# Designing a minibinder for a Fibrobacter DUF4314 domain-containing protein

Target sequence: MEQGKFKVGDRIRIVRMDGEPEYSGREGVIDHVSPAYEPLGILEQLHGTWGGLAVQPERDEIEIIQQGE

Starting binder: GKVIEVESEEELAELAERVIRRLEEMGTPRAERMARTLRVINRERAMDARKLQEILSKFLEDPSDEALEEMAEEAHEALA

All structures and effects on binding here are computed predictions, not measurements.

## P29S+E73D

Problem: Could P29S+E73D weaken the interaction with the target?

Solution: Unlikely; it is predicted to strengthen it. In binder helix 2, Pro29 rests against target Gly19. Serine keeps that contact and adds a hydrogen bond to the backbone of target Asp18. Binder residue 73, in helix 4, only grazes target Gly52 before and after. The new bond is a plausible cause, though neither change is tested alone. This variant becomes the current lead.

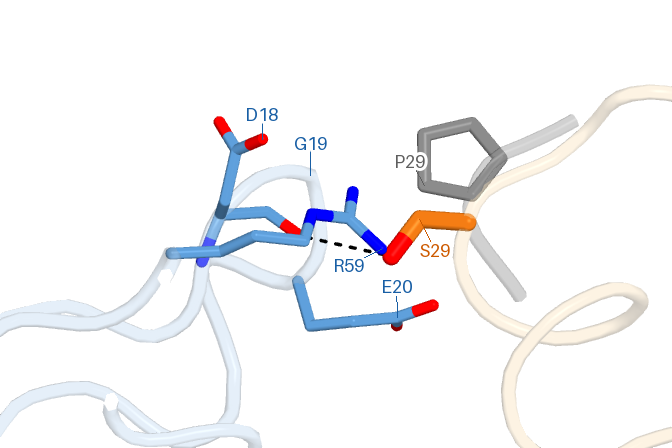
P29S near target Asp18, Gly19 and Glu20, with the old side chain gray, the new one orange and target residues blue. Throughout, dashed lines are the polar contacts of just the one model drawn; some don't hold up in repeat predictions, and the text doesn't count them.

## L79I

Problem: Is the L79I variant at least as good as the current lead?

Solution: No, it is predicted to fall short. At the end of binder helix 4, Leu79 lies against target His32 and His47, and its backbone hydrogen-bonds to His32. Isoleucine still touches both rings but loses the bond, perhaps because its different shape shifts the backbone. Leu79 stays.

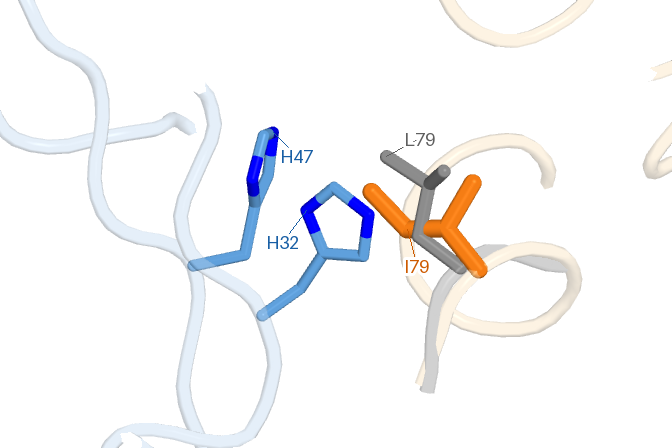
L79I beside target His32 and His47.

## V40P

Problem: Is V40P a favourable change for binding?

Solution: No, the prediction is strongly unfavourable. Binder Val40 sits in helix 2 against target Ser34, and with proline there the binder cannot be placed reliably. Proline lacks the backbone NH that helical hydrogen bonding needs, so it probably distorts this helix. The change is dropped.

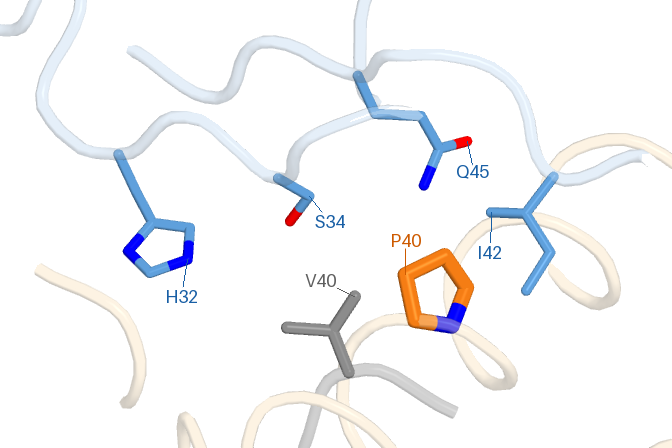
V40P near target His32, Ser34, Ile42 and Gln45.

## R30W

Problem: How would R30W change the interaction?

Solution: It is expected to weaken it greatly. Arg30, in binder helix 2, touches target Glu20 and Leu53 and holds Glu20 through a salt bridge and a backbone hydrogen bond. The variant has no dependable modelled position. A bulky, neutral tryptophan cannot pair with the acid's charge, which may explain the loss. Arg30 stays.

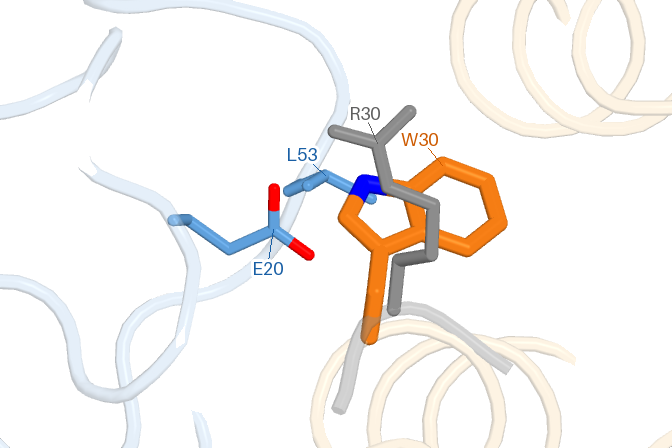
R30W overlaid on the earlier pose, with target Glu20 and Leu53.

## R33A+E44I

Problem: Could R33A+E44I weaken the interaction?

Solution: Yes, predicted binding drops sharply. From helix 2, binder Arg33 forms a salt bridge with target Asp60, hydrogen-bonds to the backbones of Asp18 and Ala54, and touches Met17 and Gln56. Further along, binder Glu44 hydrogen-bonds to target His32. Neither replacement side chain can make these polar contacts, and no trustworthy complex emerges. Either change could be responsible, and both are discarded.

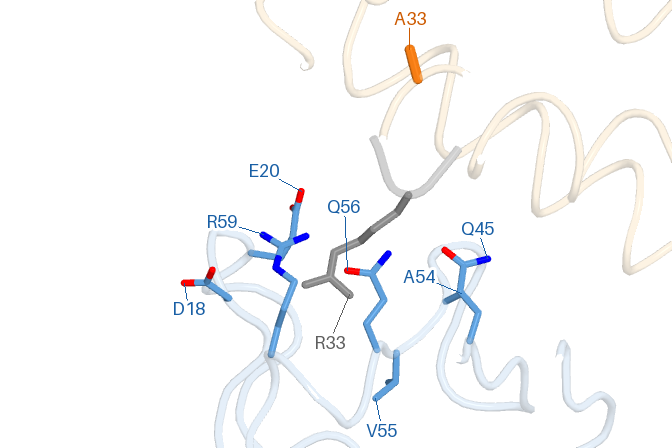
R33A overlaid on the earlier pose, near target Asp18, Ala54 and Gln56.

## A72K

Problem: Does A72K at least match the current lead?

Solution: No, it falls far short in the prediction. Ala72, in binder helix 4, nestles against target Gly52. Lysine also reaches target Leu53, and binder Arg30 gains a salt bridge to target Glu22, but binder His76 loses its packing against target Asp31. A long, charged side chain may crowd this close approach despite the added contacts. Ala72 stays.

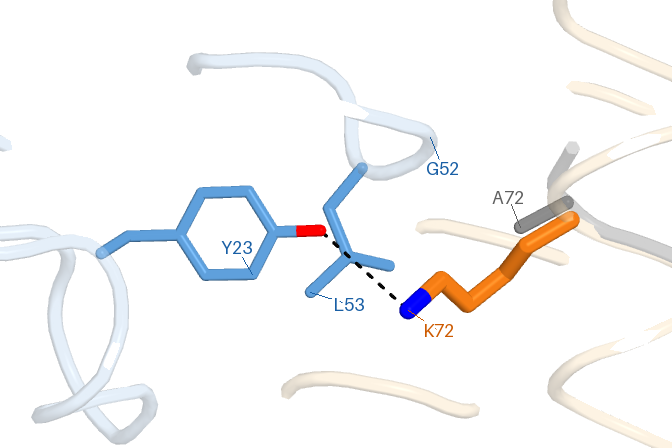
A72K near target Tyr23, Gly52 and Leu53.

## V40L+E44G

Problem: Would binding benefit from V40L+E44G?

Solution: No, the computed effect is very unfavourable. Binder Leu40 touches target Ser34 as valine does, while binder Gly44 gives up the hydrogen bond to target His32 with nothing replacing it. Glycine also tends to loosen helices. Both effects could matter, although leucine's bulk cannot be ruled out. Neither change is kept.

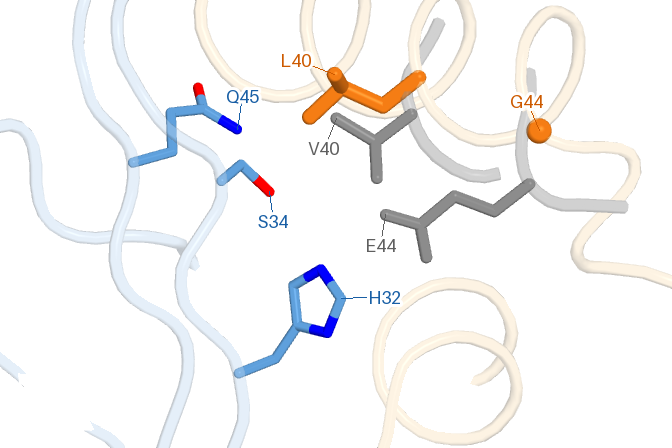
V40L+E44G near target His32, Ser34 and Gln45.

## L79M

Problem: What would L79M do to the interaction?

Solution: It is predicted to weaken it. Like isoleucine, methionine at binder position 79 keeps contact with target His32 and His47 but loses the backbone hydrogen bond to His32. The repetition suggests that leucine's shape matters beyond its hydrophobicity. Leu79 stays.

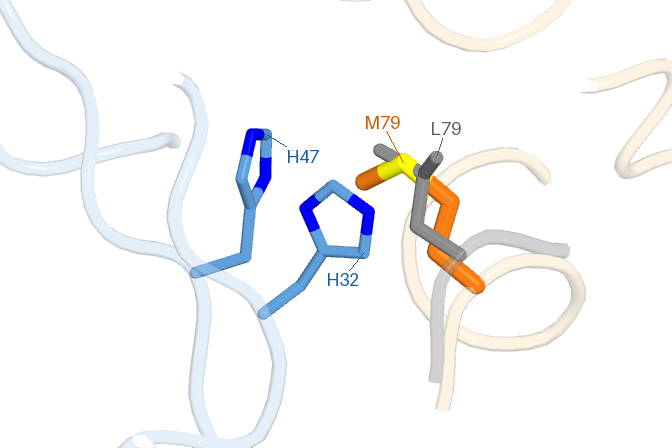
L79M beside target His32 and His47.

## V40N+N42Q

Problem: Might V40N+N42Q weaken binding?

Solution: Unlikely; modelled binding strengthens. Binder Asn40 keeps valine's contact with target Ser34, and binder residue 42, also in helix 2, has no lasting target contact in either form. Binder Glu44 gains a hydrogen bond to target Ser34. A polar neighbour may help it settle there, but the two changes cannot be separated. Both enter the current lead.

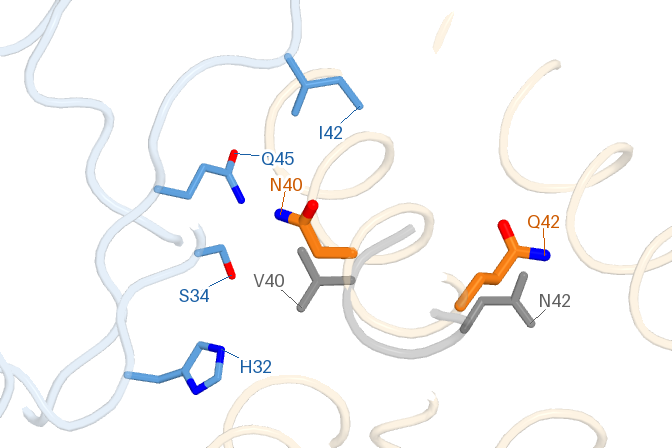
V40N+N42Q near target His32, Ser34, Ile42 and Gln45.

## R36N

Problem: Does R36N clear the bar set by the current lead?

Solution: Yes, and it is predicted to surpass it. Arg36, in binder helix 2, touches target Leu43 and hydrogen-bonds to the backbone of target Gly41, but lies near the target's positive Arg59. Asparagine trades these contacts for packing against target Ile42, which binder Arg39 now also meets. Relief of charge repulsion plausibly outweighs the lost bond. R36N is carried forward.

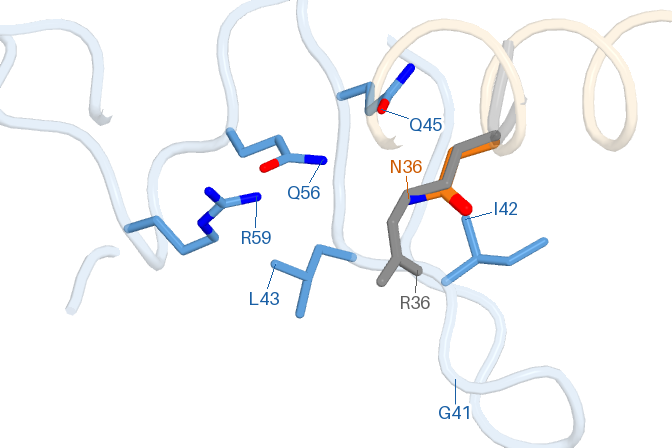
R36N near target Gly41, Ile42, Leu43 and Arg59.

## R33D+N40T

Problem: Is R33D+N40T favourable for binding?

Solution: No, it is computed to be highly unfavourable. The variant finds no reliable placement. Aspartate puts a negative charge where binder Arg33 pairs with target Asp60, a likely source of repulsion. Threonine replaces binder Asn40 beside target Ser34, and its share of the loss is unknown. Both changes are dropped.

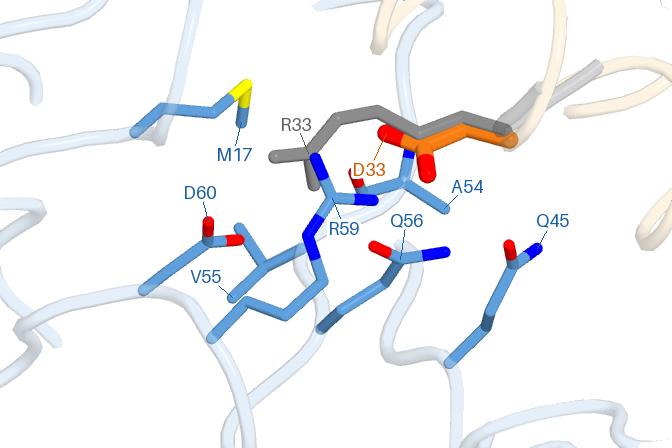
R33D overlaid on the earlier pose, near target Met17, Ala54, Gln56 and Asp60.

## R33I+T37I

Problem: How would R33I+T37I affect the interaction?

Solution: It is expected to weaken it severely. In the current lead, Thr37 of binder helix 2 hydrogen-bonds to target Gln45 and touches His47, one turn from binder Arg33. The variant docks differently, with its Ile33 against target Tyr37 and its Ile37 against target Leu40 and Ile42. Without their polar anchors, these positions may drift toward a greasier patch. Neither change is kept.

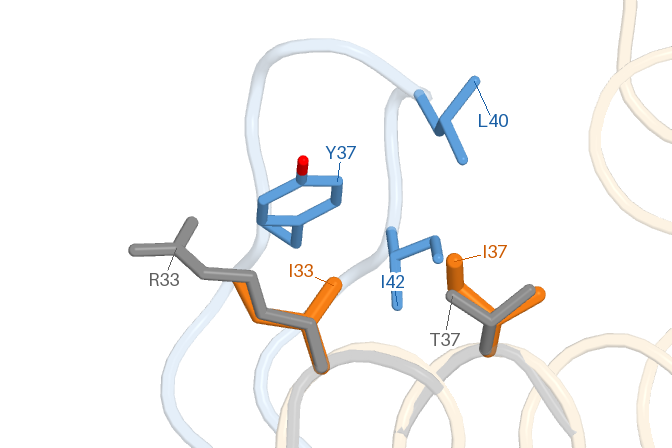
R33I+T37I with the old binder overlaid on the new pose, near target Tyr37, Leu40 and Ile42.

## E44R+D73M

Problem: Could E44R+D73M weaken the interaction?

Solution: Yes, the predicted loss is large. Binder Glu44 hydrogen-bonds to target His32 and Ser34, whereas binder Asp73 only brushes target Gly52. Arginine reverses the charge, and its side chain cannot accept hydrogen bonds. That makes E44R the likelier culprit, but the variant's placement is uncertain and D73M may contribute. The current lead stands.

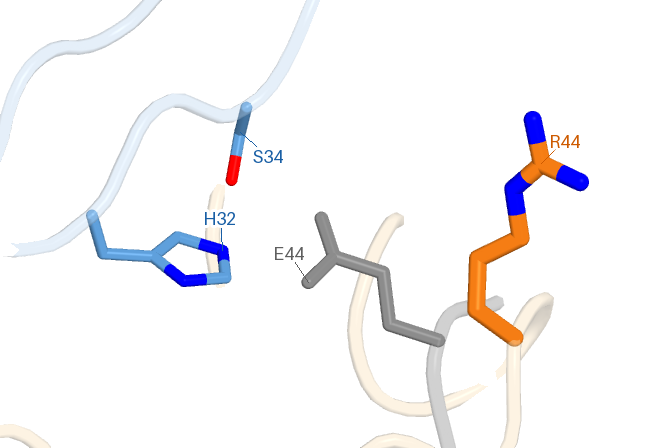
E44R overlaid on the earlier pose, with target His32 and Ser34.

## T37V+L79F

Problem: Is T37V+L79F at least as good as the current lead?

Solution: No, it is predicted to be far worse. Binder Val37 still touches target His47 but lacks the hydroxyl that bonds to target Gln45. Binder Phe79 meets target His32 and His47 without the backbone bond to His32. Binder Arg33, Asn36 and His76 also lose packing against target Gln56, Ile42 and Asp31, respectively, suggesting that the pair unsettles both helices. It is discarded.

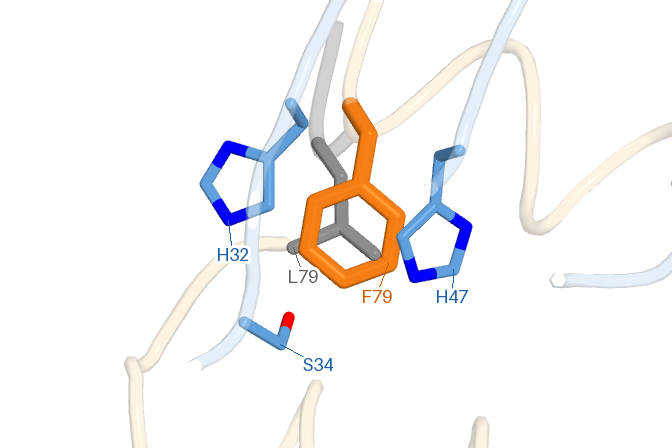
L79F near target His32, Ser34 and His47.

## N40Y

Problem: Is N40Y a favourable change?

Solution: It is predicted to be roughly neutral. Binder Tyr40 keeps contact with target Ser34, reaches Pro35, and both touches and hydrogen-bonds to His32. Binder Asn36 gains hydrogen bonds to target Gln45 and the Leu43 backbone. However, binder Glu44 loses its bonds to target His32 and Ser34, and binder Thr37 leaves target His47. Gains and losses appear to cancel, and Asn40 stays.

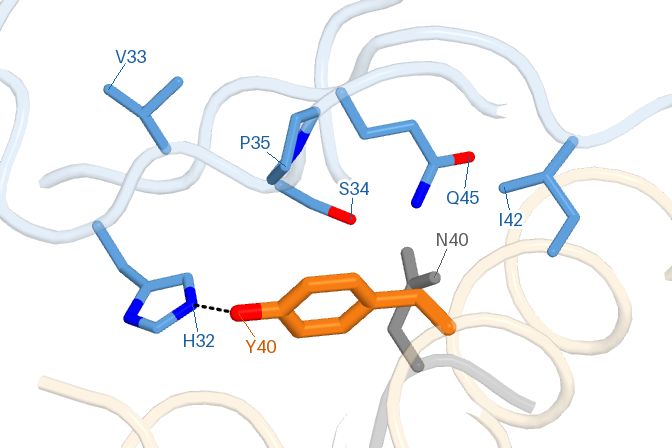
N40Y near target His32, Ser34 and Pro35.

## R39Q

Problem: How would R39Q change the interaction?

Solution: Little change is expected. In binder helix 2, arginine and glutamine both lean on target Ile42, so this contact probably does not need a charge. Arg39 stays.

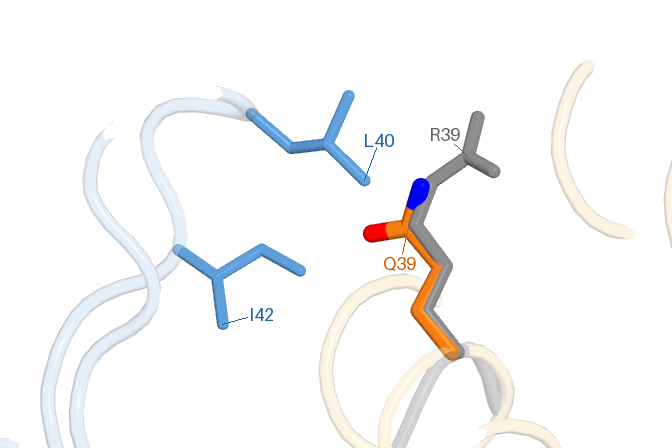
R39Q beside target Leu40 and Ile42.

## P29S+R36N+V40N+N42Q+E73D

The best design overall carries these changes. Its interface is modelled with confidence, and its predicted binding is far better than that of the starting binder.

Final binder: GKVIEVESEEELAELAERVIRRLEEMGTSRAERMANTLRNIQRERAMDARKLQEILSKFLEDPSDEALEEMADEAHEALA

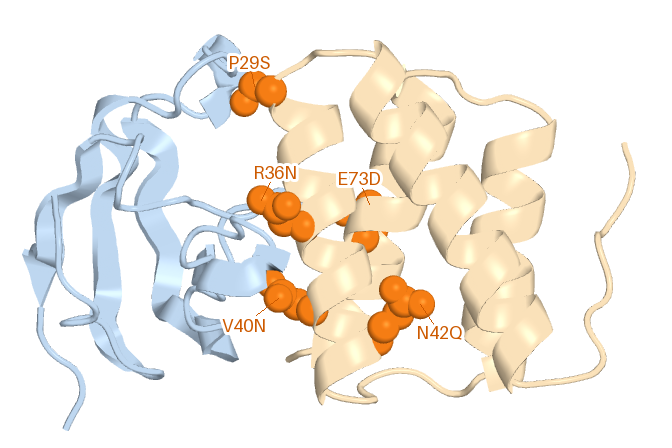
The final complex, with the target pale blue, the binder pale orange and side chains that differ from the start as orange spheres.

The predictions favour a largely polar helix 2. Binder Arg30 pairs with target Glu20 and Glu22, while binder Arg33 reaches target Asp60 and nearby backbone. Near target Arg59, the binder's acidic Glu32 forms a salt bridge, and neutral Asn36 fares better than arginine. Binder Ser29, Thr37 and Glu44 supply hydrogen bonds to target Asp18, Gln45 and the His32/Ser34 pair, respectively, though their value is inferred only from paired changes. Binder position 39 tolerates glutamine, and position 40 takes asparagine or tyrosine.

On helix 4, the predictions favour small Ala72 against target Gly52 and Leu79 against target His32 and His47. Binder His76 hydrogen-bonds to target Asp31 and Gly48 but is never varied. The results argue against replacing binder Arg30 or Arg33, putting proline at 40 or lysine at 72, swapping Leu79 for other hydrophobic residues, or removing hydrogen bonds without compensation.